Scientist: The target is a DUF2441 domain-containing protein from Pseudomonadota: MKYFHIDTDSQHRANWKPLCVHQEFNVGKNLNPIFSNWIKSATRIEDNITETDVKINFSIMLRESVFENIRLVKNPDLPSRKNCIWLCDSEAHARDWLSRIPHNGMRRMLELEQLDGSLHKVYEQHLTNNPENIIELEERATNYWSGHGFGRYELLATGHFRVTRVLPV

The starting nanobody, numbered sequentially along its chain, is: QVQLVESGGGLVQPGGSLRLSCVASGFTFGFLSSNWFRQAPGKEREFVAGVLLPSGSTYYADSVKGRFTVSRDDAKNTVYLQMNSLKPEDTGVYYCKRFDLLLFDSLWGQGTQVTVSS

Predicted complex (target, then binder):
Amino acid sequence: MKYFHIDTDSQHRANWKPLCVHQEFNVGKNLNPIFSNWIKSATRIEDNITETDVKINFSIMLRESVFENIRLVKNPDLPSRKNCIWLCDSEAHARDWLSRIPHNGMRRMLELEQLDGSLHKVYEQHLTNNPENIIELEERATNYWSGHGFGRYELLATGHFRVTRVLPV
Amino acid sequence: QVQLVESGGGLVQPGGSLRLSCVASGFTFGFLSSNWFRQAPGKEREFVAGVLLPSGSTYYADSVKGRFTVSRDDAKNTVYLQMNSLKPEDTGVYYCKRFDLLLFDSLWGQGTQVTVSS
């Protein structure tokens, strides 16, 4: 089974190493670089940050914490957002993702084979960047982890992977 | 650093009751959930009961529904497990697991032994 992943160096800083064809790697034991970098950014206040930026950053932090709590309570065997890899199930799906992420560094599309592990489909409709209270976020998280929904989706995965191609972006 | 300490375990006869406590010490912004797990010798750790915070919604494994009750005392940063009508199959080490908002993960206590036998 082949999947696609958008890899960027803008969210991983100096110790990022590009993956090569045939290289194997494991996902699931450590924070993924996107989540780790996001935590650092979301918890830092800088001179040019606006009040709106602070509210959004806190809302995302709270969302991610509530979503992980609900995963552990209701669906603990599913891949966690904090230590997963995000996959696409077609090149077209990956091209759509590529068109929507900020272009602030080098970007690469990887074709991956999942050798073992787990994969779970979730729908973006349940995510929010807006301020919501914990009870509202618990409902969203419950729906998100159920795997039900419509529209744009993402694939969360953990396990053992092999790079089969590096595609142009 | 937050630490969780369970207490209240012991030896009790079938049909008896025990009340477990889980006290959190150290700095925390707060917990989003507090859960009890148990592990019998040679078995995997299993979920028993828990509560979502701040809503107060409680949830229970089928094997303990109607017999066990989760409660809390926020002023003491403590969560309780009231265990009634205890059975030999309730024997095991009981662990407190509490999800820390800032860690994006749960913390575990060291456990307290519960033994139900005549």

Colleague: All structures and changes in binding here are computed, and none is confirmed by measurement.

Scientist: What does P54M/Y59F/D105Q do to the nanobody? In CDR2, P54 touches target I134 and Y59 touches V73, while D105 in CDR3 forms a salt bridge with target K82.

Colleague: Predicted binding is much weaker, and no reliable pose emerges. Losing proline's rigidity, a hydroxyl or the charge pair could each matter.

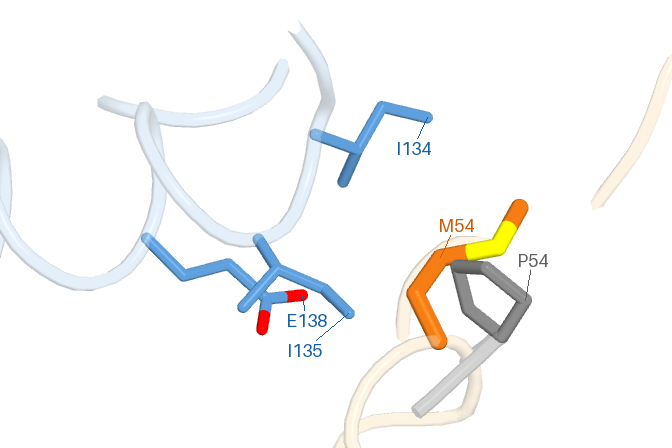
P54M near target I134, I135 and E138, with the old side chain gray, the new one orange and target residues blue. Here and below, any dashes link polar atoms that lie close in one sampled model; the text counts only contacts that most of the models share.

Scientist: The starting design remains our template, then. What about L52D? This CDR2 leucine rests against target I70, V73 and E138.

Colleague: It is a far poorer predicted binder, with no dependable pose. Aspartate probably suits neither the two hydrophobic residues nor the negative E138.

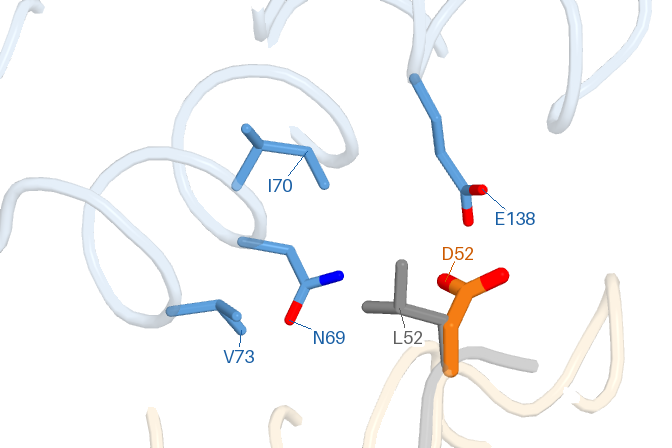
L52D overlaid on the template's pose, beside target N69, I70, V73 and E138.

Scientist: And L32S, in CDR1, where leucine lies against target S65, V66 and N69?

Colleague: Predicted binding weakens sharply and the pose is uncertain. Serine is likely too small and polar to cover that stretch of helix.

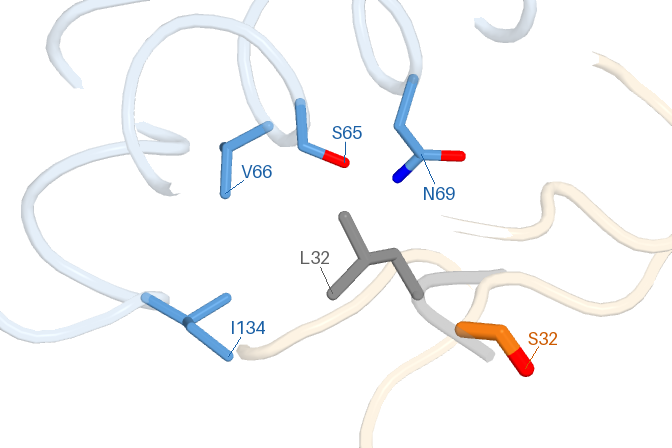
L32S overlaid on the template's pose, near target S65, V66, N69 and I134.

Scientist: How does S55R/Y59K/F99L fare? S55 touches target I135, Y59 meets V73, and F99 in CDR3 spans S65, E68, N69 and L72.

Colleague: This is a much poorer predicted binder, without a trustworthy pose. Two positive charges arrive beside hydrophobic residues while a broad ring disappears, so the cause is unclear.

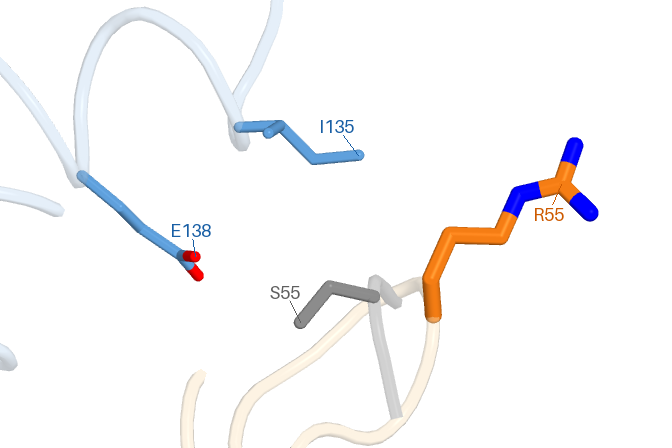
S55R overlaid on the template's pose, with target I135 and E138.

Scientist: Take F99N, replacing only that ring over target S65, E68, N69 and L72.

Colleague: Predicted binding is far weaker, and the nanobody has no clear placement. Asparagine can form hydrogen bonds, but presumably offers too little surface.

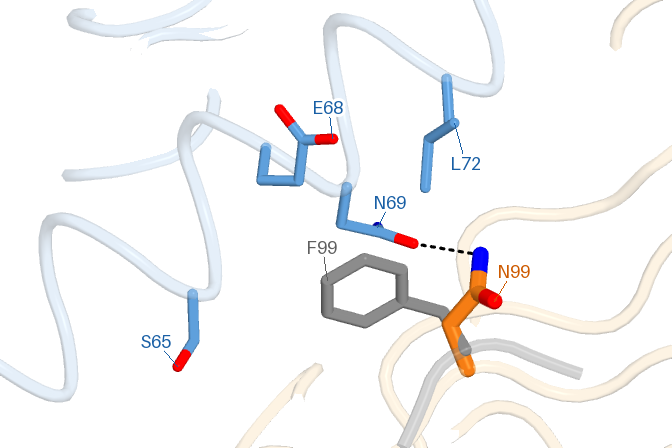
F99N with target S65, E68, N69 and L72.

Scientist: What of K97E/L101P/L102T in CDR3? K97 has no steady contact and L102 touches target M61. L101 touches L62, and its backbone hydrogen-bonds to S65.

Colleague: The variant is a far poorer predicted binder with an unresolved pose. Proline lacks a backbone NH and may distort the loop, though the charge reversal or smaller threonine could also be responsible.

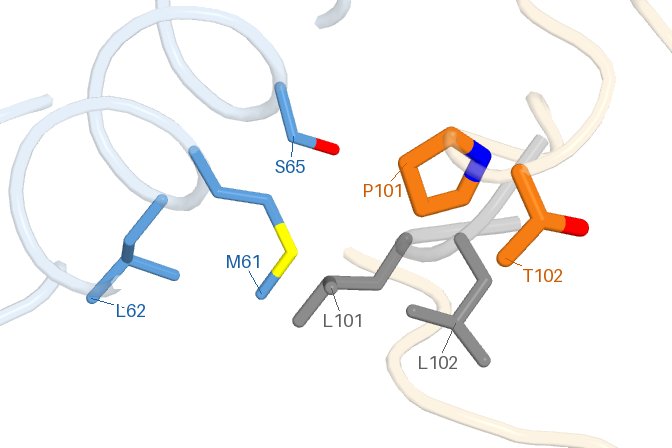
L101P/L102T overlaid on the template's pose, near target M61, L62 and S65.

Scientist: Suppose F99L comes alone, putting another hydrophobic residue where phenylalanine covers target S65, E68, N69 and L72.

Colleague: Predicted binding is much weaker, with no reliable pose. Hydrophobicity seems insufficient without the flat ring. This replacement could by itself account for the S55R/Y59K/F99L result.

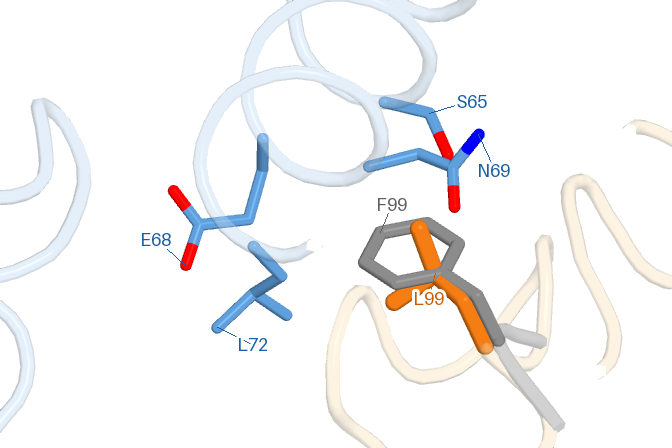
F99L overlaid on the template's pose, against target S65, E68, N69 and L72.

Scientist: And L32Y/S33G/F99L? L32 contacts target S65, V66 and N69, S33 hydrogen-bonds to N69, and F99 covers the same helix.

Colleague: That gives a far poorer predicted binder that cannot be placed with confidence. Since F99L does this alone, we learn little about the CDR1 replacements, except that they do not rescue it.

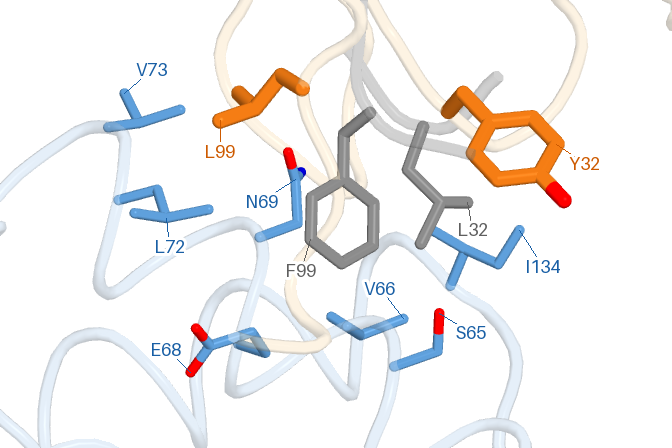
L32Y and F99L overlaid on the template's pose, with target S65, V66, E68, N69, L72, V73 and I134.

Scientist: What happens with S55D, at the serine touching target I135?

Colleague: Predicted binding falls steeply, leaving the pose in doubt. A charge beside isoleucine may be costly, and target E138 nearby could repel it.

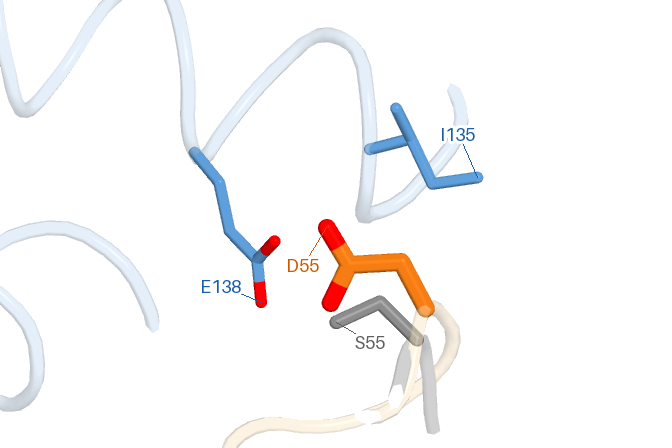
S55D near target I135 and E138.

Scientist: Consider S57K/F99Y/D105E. S57 in CDR2 has no steady contact, F99 covers target S65, E68, N69 and L72, and D105 pairs with K82.

Colleague: This is a better predicted binder and becomes the template. Y99 keeps the ring's contacts and adds hydrogen bonds to target S65, including its backbone. However, K57 sits near the like-charged target K74, E105 only grazes K82, and nanobody F104 loses contact with target W38. Tyrosine is the plausible source of the gain, but this variant cannot isolate it.

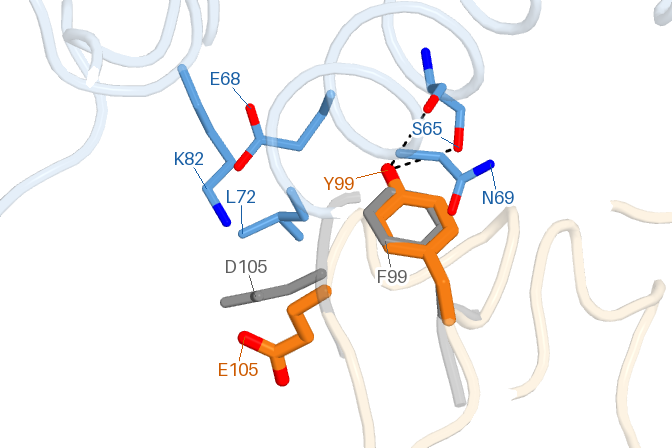
F99Y and D105E with target S65, E68, N69, L72 and K82.

Scientist: From that template, what does K57W do? The lysine lies close to target K74.

Colleague: Predicted binding is weaker. Tryptophan removes the like-charge pairing and lies against K74, so the contacts do not explain the loss. K57 stays.

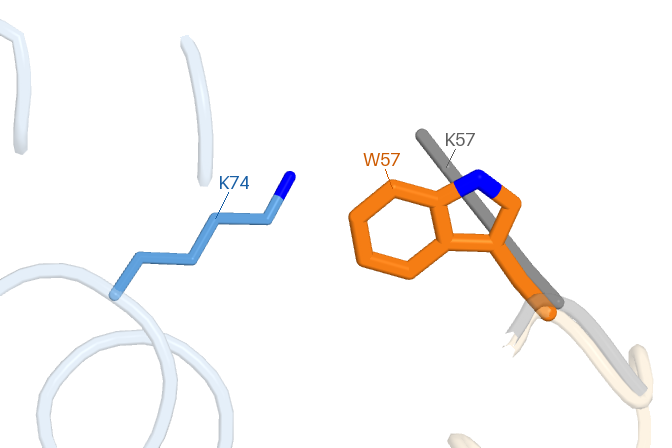
K57W beside target K74.

Scientist: And Y99F, reverting the tyrosine that covers the helix and hydrogen-bonds to target S65?

Colleague: The reversion is a poorer predicted binder. Phenylalanine still touches S65, E68, N69 and L72, but the hydrogen bonds vanish. Only the hydroxyl differs, which supports its contribution to the earlier gain.

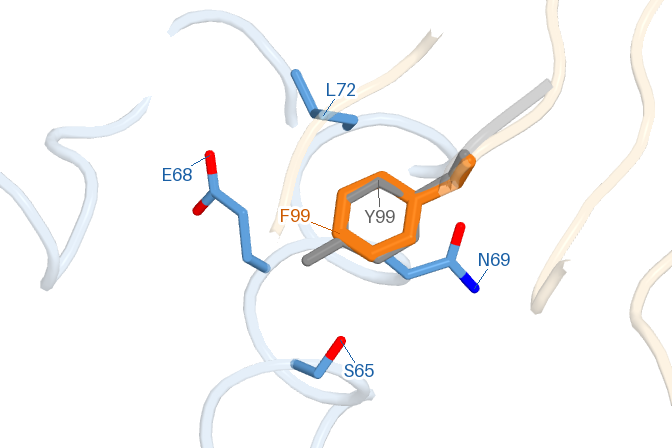
Y99F with target S65, E68, N69 and L72.

Scientist: How about L32I/S33I/Y99Q? In this template, L32 touches target S65, V66, N69 and I134. Its backbone and S33 both hydrogen-bond to N69, while Y99 bonds to S65.

Colleague: Predicted binding is far weaker, with no settled pose. Glutamine gives up the ring and I33 loses serine's hydroxyl. Either could matter, as could isoleucine's different branching at 32.

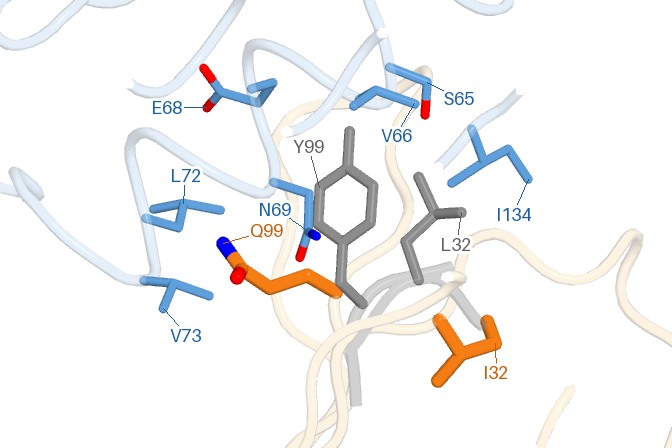
L32I and Y99Q overlaid on the template's pose, with target S65, V66, E68, N69, L72, V73 and I134.

Scientist: What about Y59F/Y99R/L102Y? Y59 meets target V73, Y99 lies over S65, E68, N69 and L72, and L102 touches M61.

Colleague: It is a much poorer predicted binder, and its pose is unreliable. Arginine might have paired with E68, yet every variant lacking a ring at 99 has fared badly. The other two replacements may contribute.

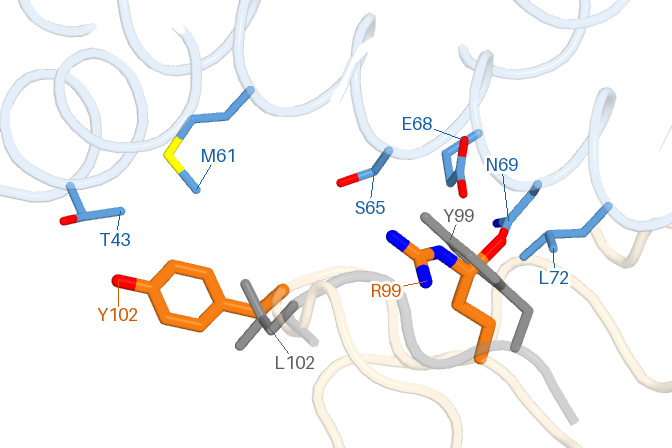
Y99R and L102Y with target T43, M61, S65, E68, N69 and L72.

Scientist: Take L52A, shortening the leucine against target I70, V73 and E138.

Colleague: Predicted binding is much weaker, again without a clear pose. Alanine adds no charge, so this and L52D together suggest that leucine's hydrophobic bulk matters.

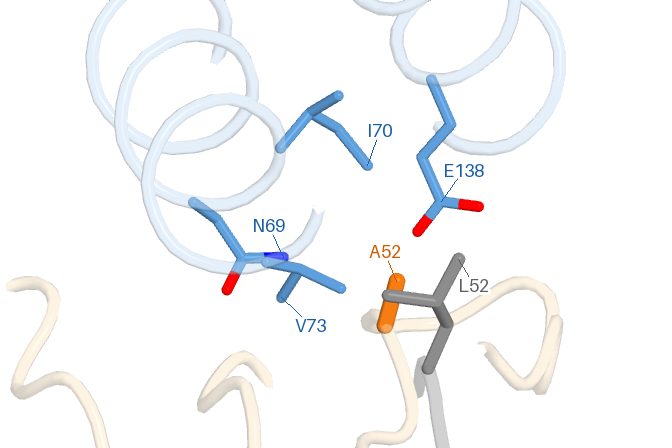
L52A near target N69, I70, V73 and E138.

Scientist: What comes of P54F, where proline touches target I134?

Colleague: The variant is a poorer predicted binder. F54 reaches target L62, V66, I134 and E138, and its backbone hydrogen-bonds to E138, while nanobody L52 loses V73. The added contacts bring no benefit, and the reason is unclear.

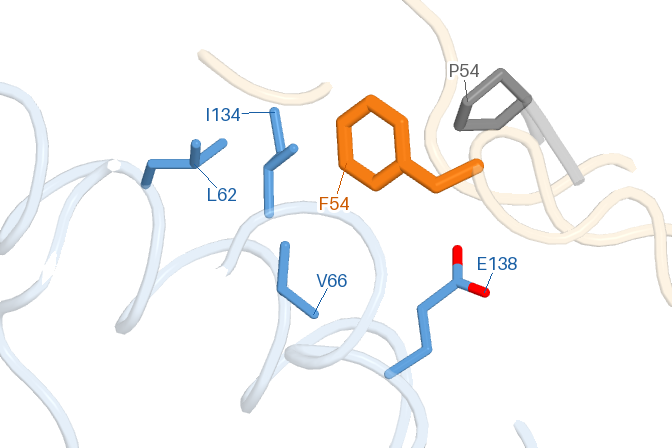
P54F with target L62, V66, I134 and E138.

Scientist: And L52N/L53P/Y59H in CDR2? L52 contacts target I70, V73 and E138, L53 just brushes I134 and E138, and Y59 meets V73.

Colleague: Predicted binding weakens greatly, and no dependable pose remains. A polar residue displacing L52 fits the earlier losses there, though proline or histidine could share the blame.

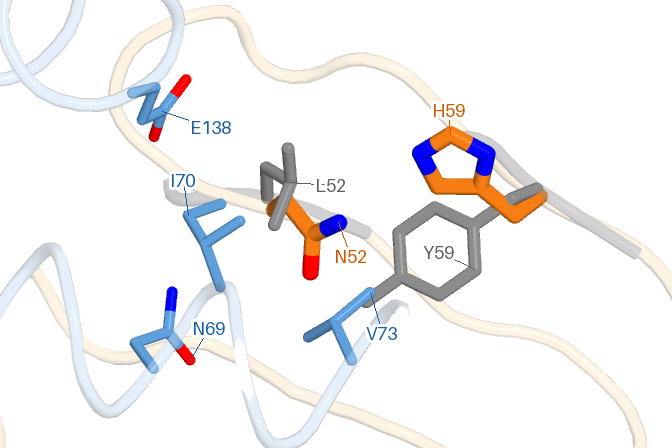
L52N and Y59H overlaid on the template's pose, near target N69, I70, V73 and E138.

Scientist: What does P54Y do at the proline touching target I134?

Colleague: Predicted binding is stronger, and this becomes the template. Y54 touches only I134. K57 is no longer near target K74, but L32 loses its backbone bond to N69 and L52 loses V73. That last loss also occurs with P54F, so it cannot explain their opposite outcomes. Tyrosine's hydroxyl may favor a different ring position, though the contacts leave this unsettled.

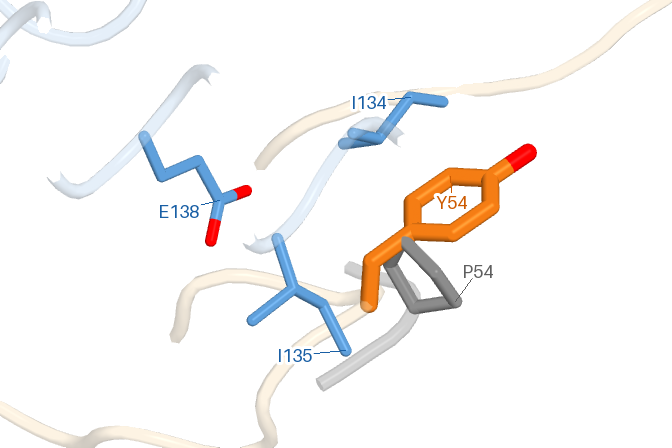
P54Y near target I134, I135 and E138.

Scientist: Which design is best overall?

Colleague: The one carrying P54Y/S57K/F99Y/D105E. It is a far better predicted binder than the start, with a moderately confident interface: QVQLVESGGGLVQPGGSLRLSCVASGFTFGFLSSNWFRQAPGKEREFVAGVLLYSGKTYYADSVKGRFTVSRDDAKNTVYLQMNSLKPEDTGVYYCKRYDLLLFESLWGQGTQVTVSS

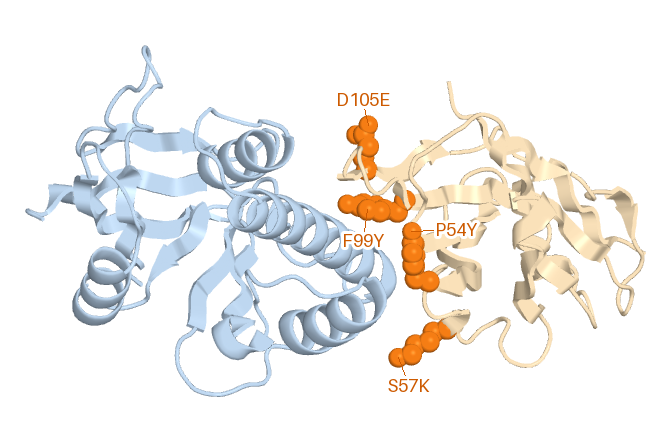
The final complex, with the target pale blue, the nanobody pale orange and side chains differing from the start as orange spheres.

Scientist: So what does this target want from a binder?

Colleague: The predictions favor close packing along the target helix around S65 and N69, backed by hydrogen bonds. Nanobody position 99 does best with tyrosine, whose ring covers S65, E68, N69 and L72 while its hydroxyl adds bonding to S65. Leucine is favored at 32, against V66 and its neighbors, and at 52, against I70 and E138. Beside I134, position 54 prefers tyrosine to proline or phenylalanine.

The modelled interface also uses S33 bonding to target N69, Y59 on V73, L101 on L62 and S65, and F104 on a patch including F35, I39 and M61, with a backbone bond to K82. None of those four is tested alone.

The predictions argue against nonaromatic residues at 99, small or polar ones at 52, serine at 32, aspartate at 55 and tryptophan at 57. Extra contacts alone do not ensure stronger predicted binding.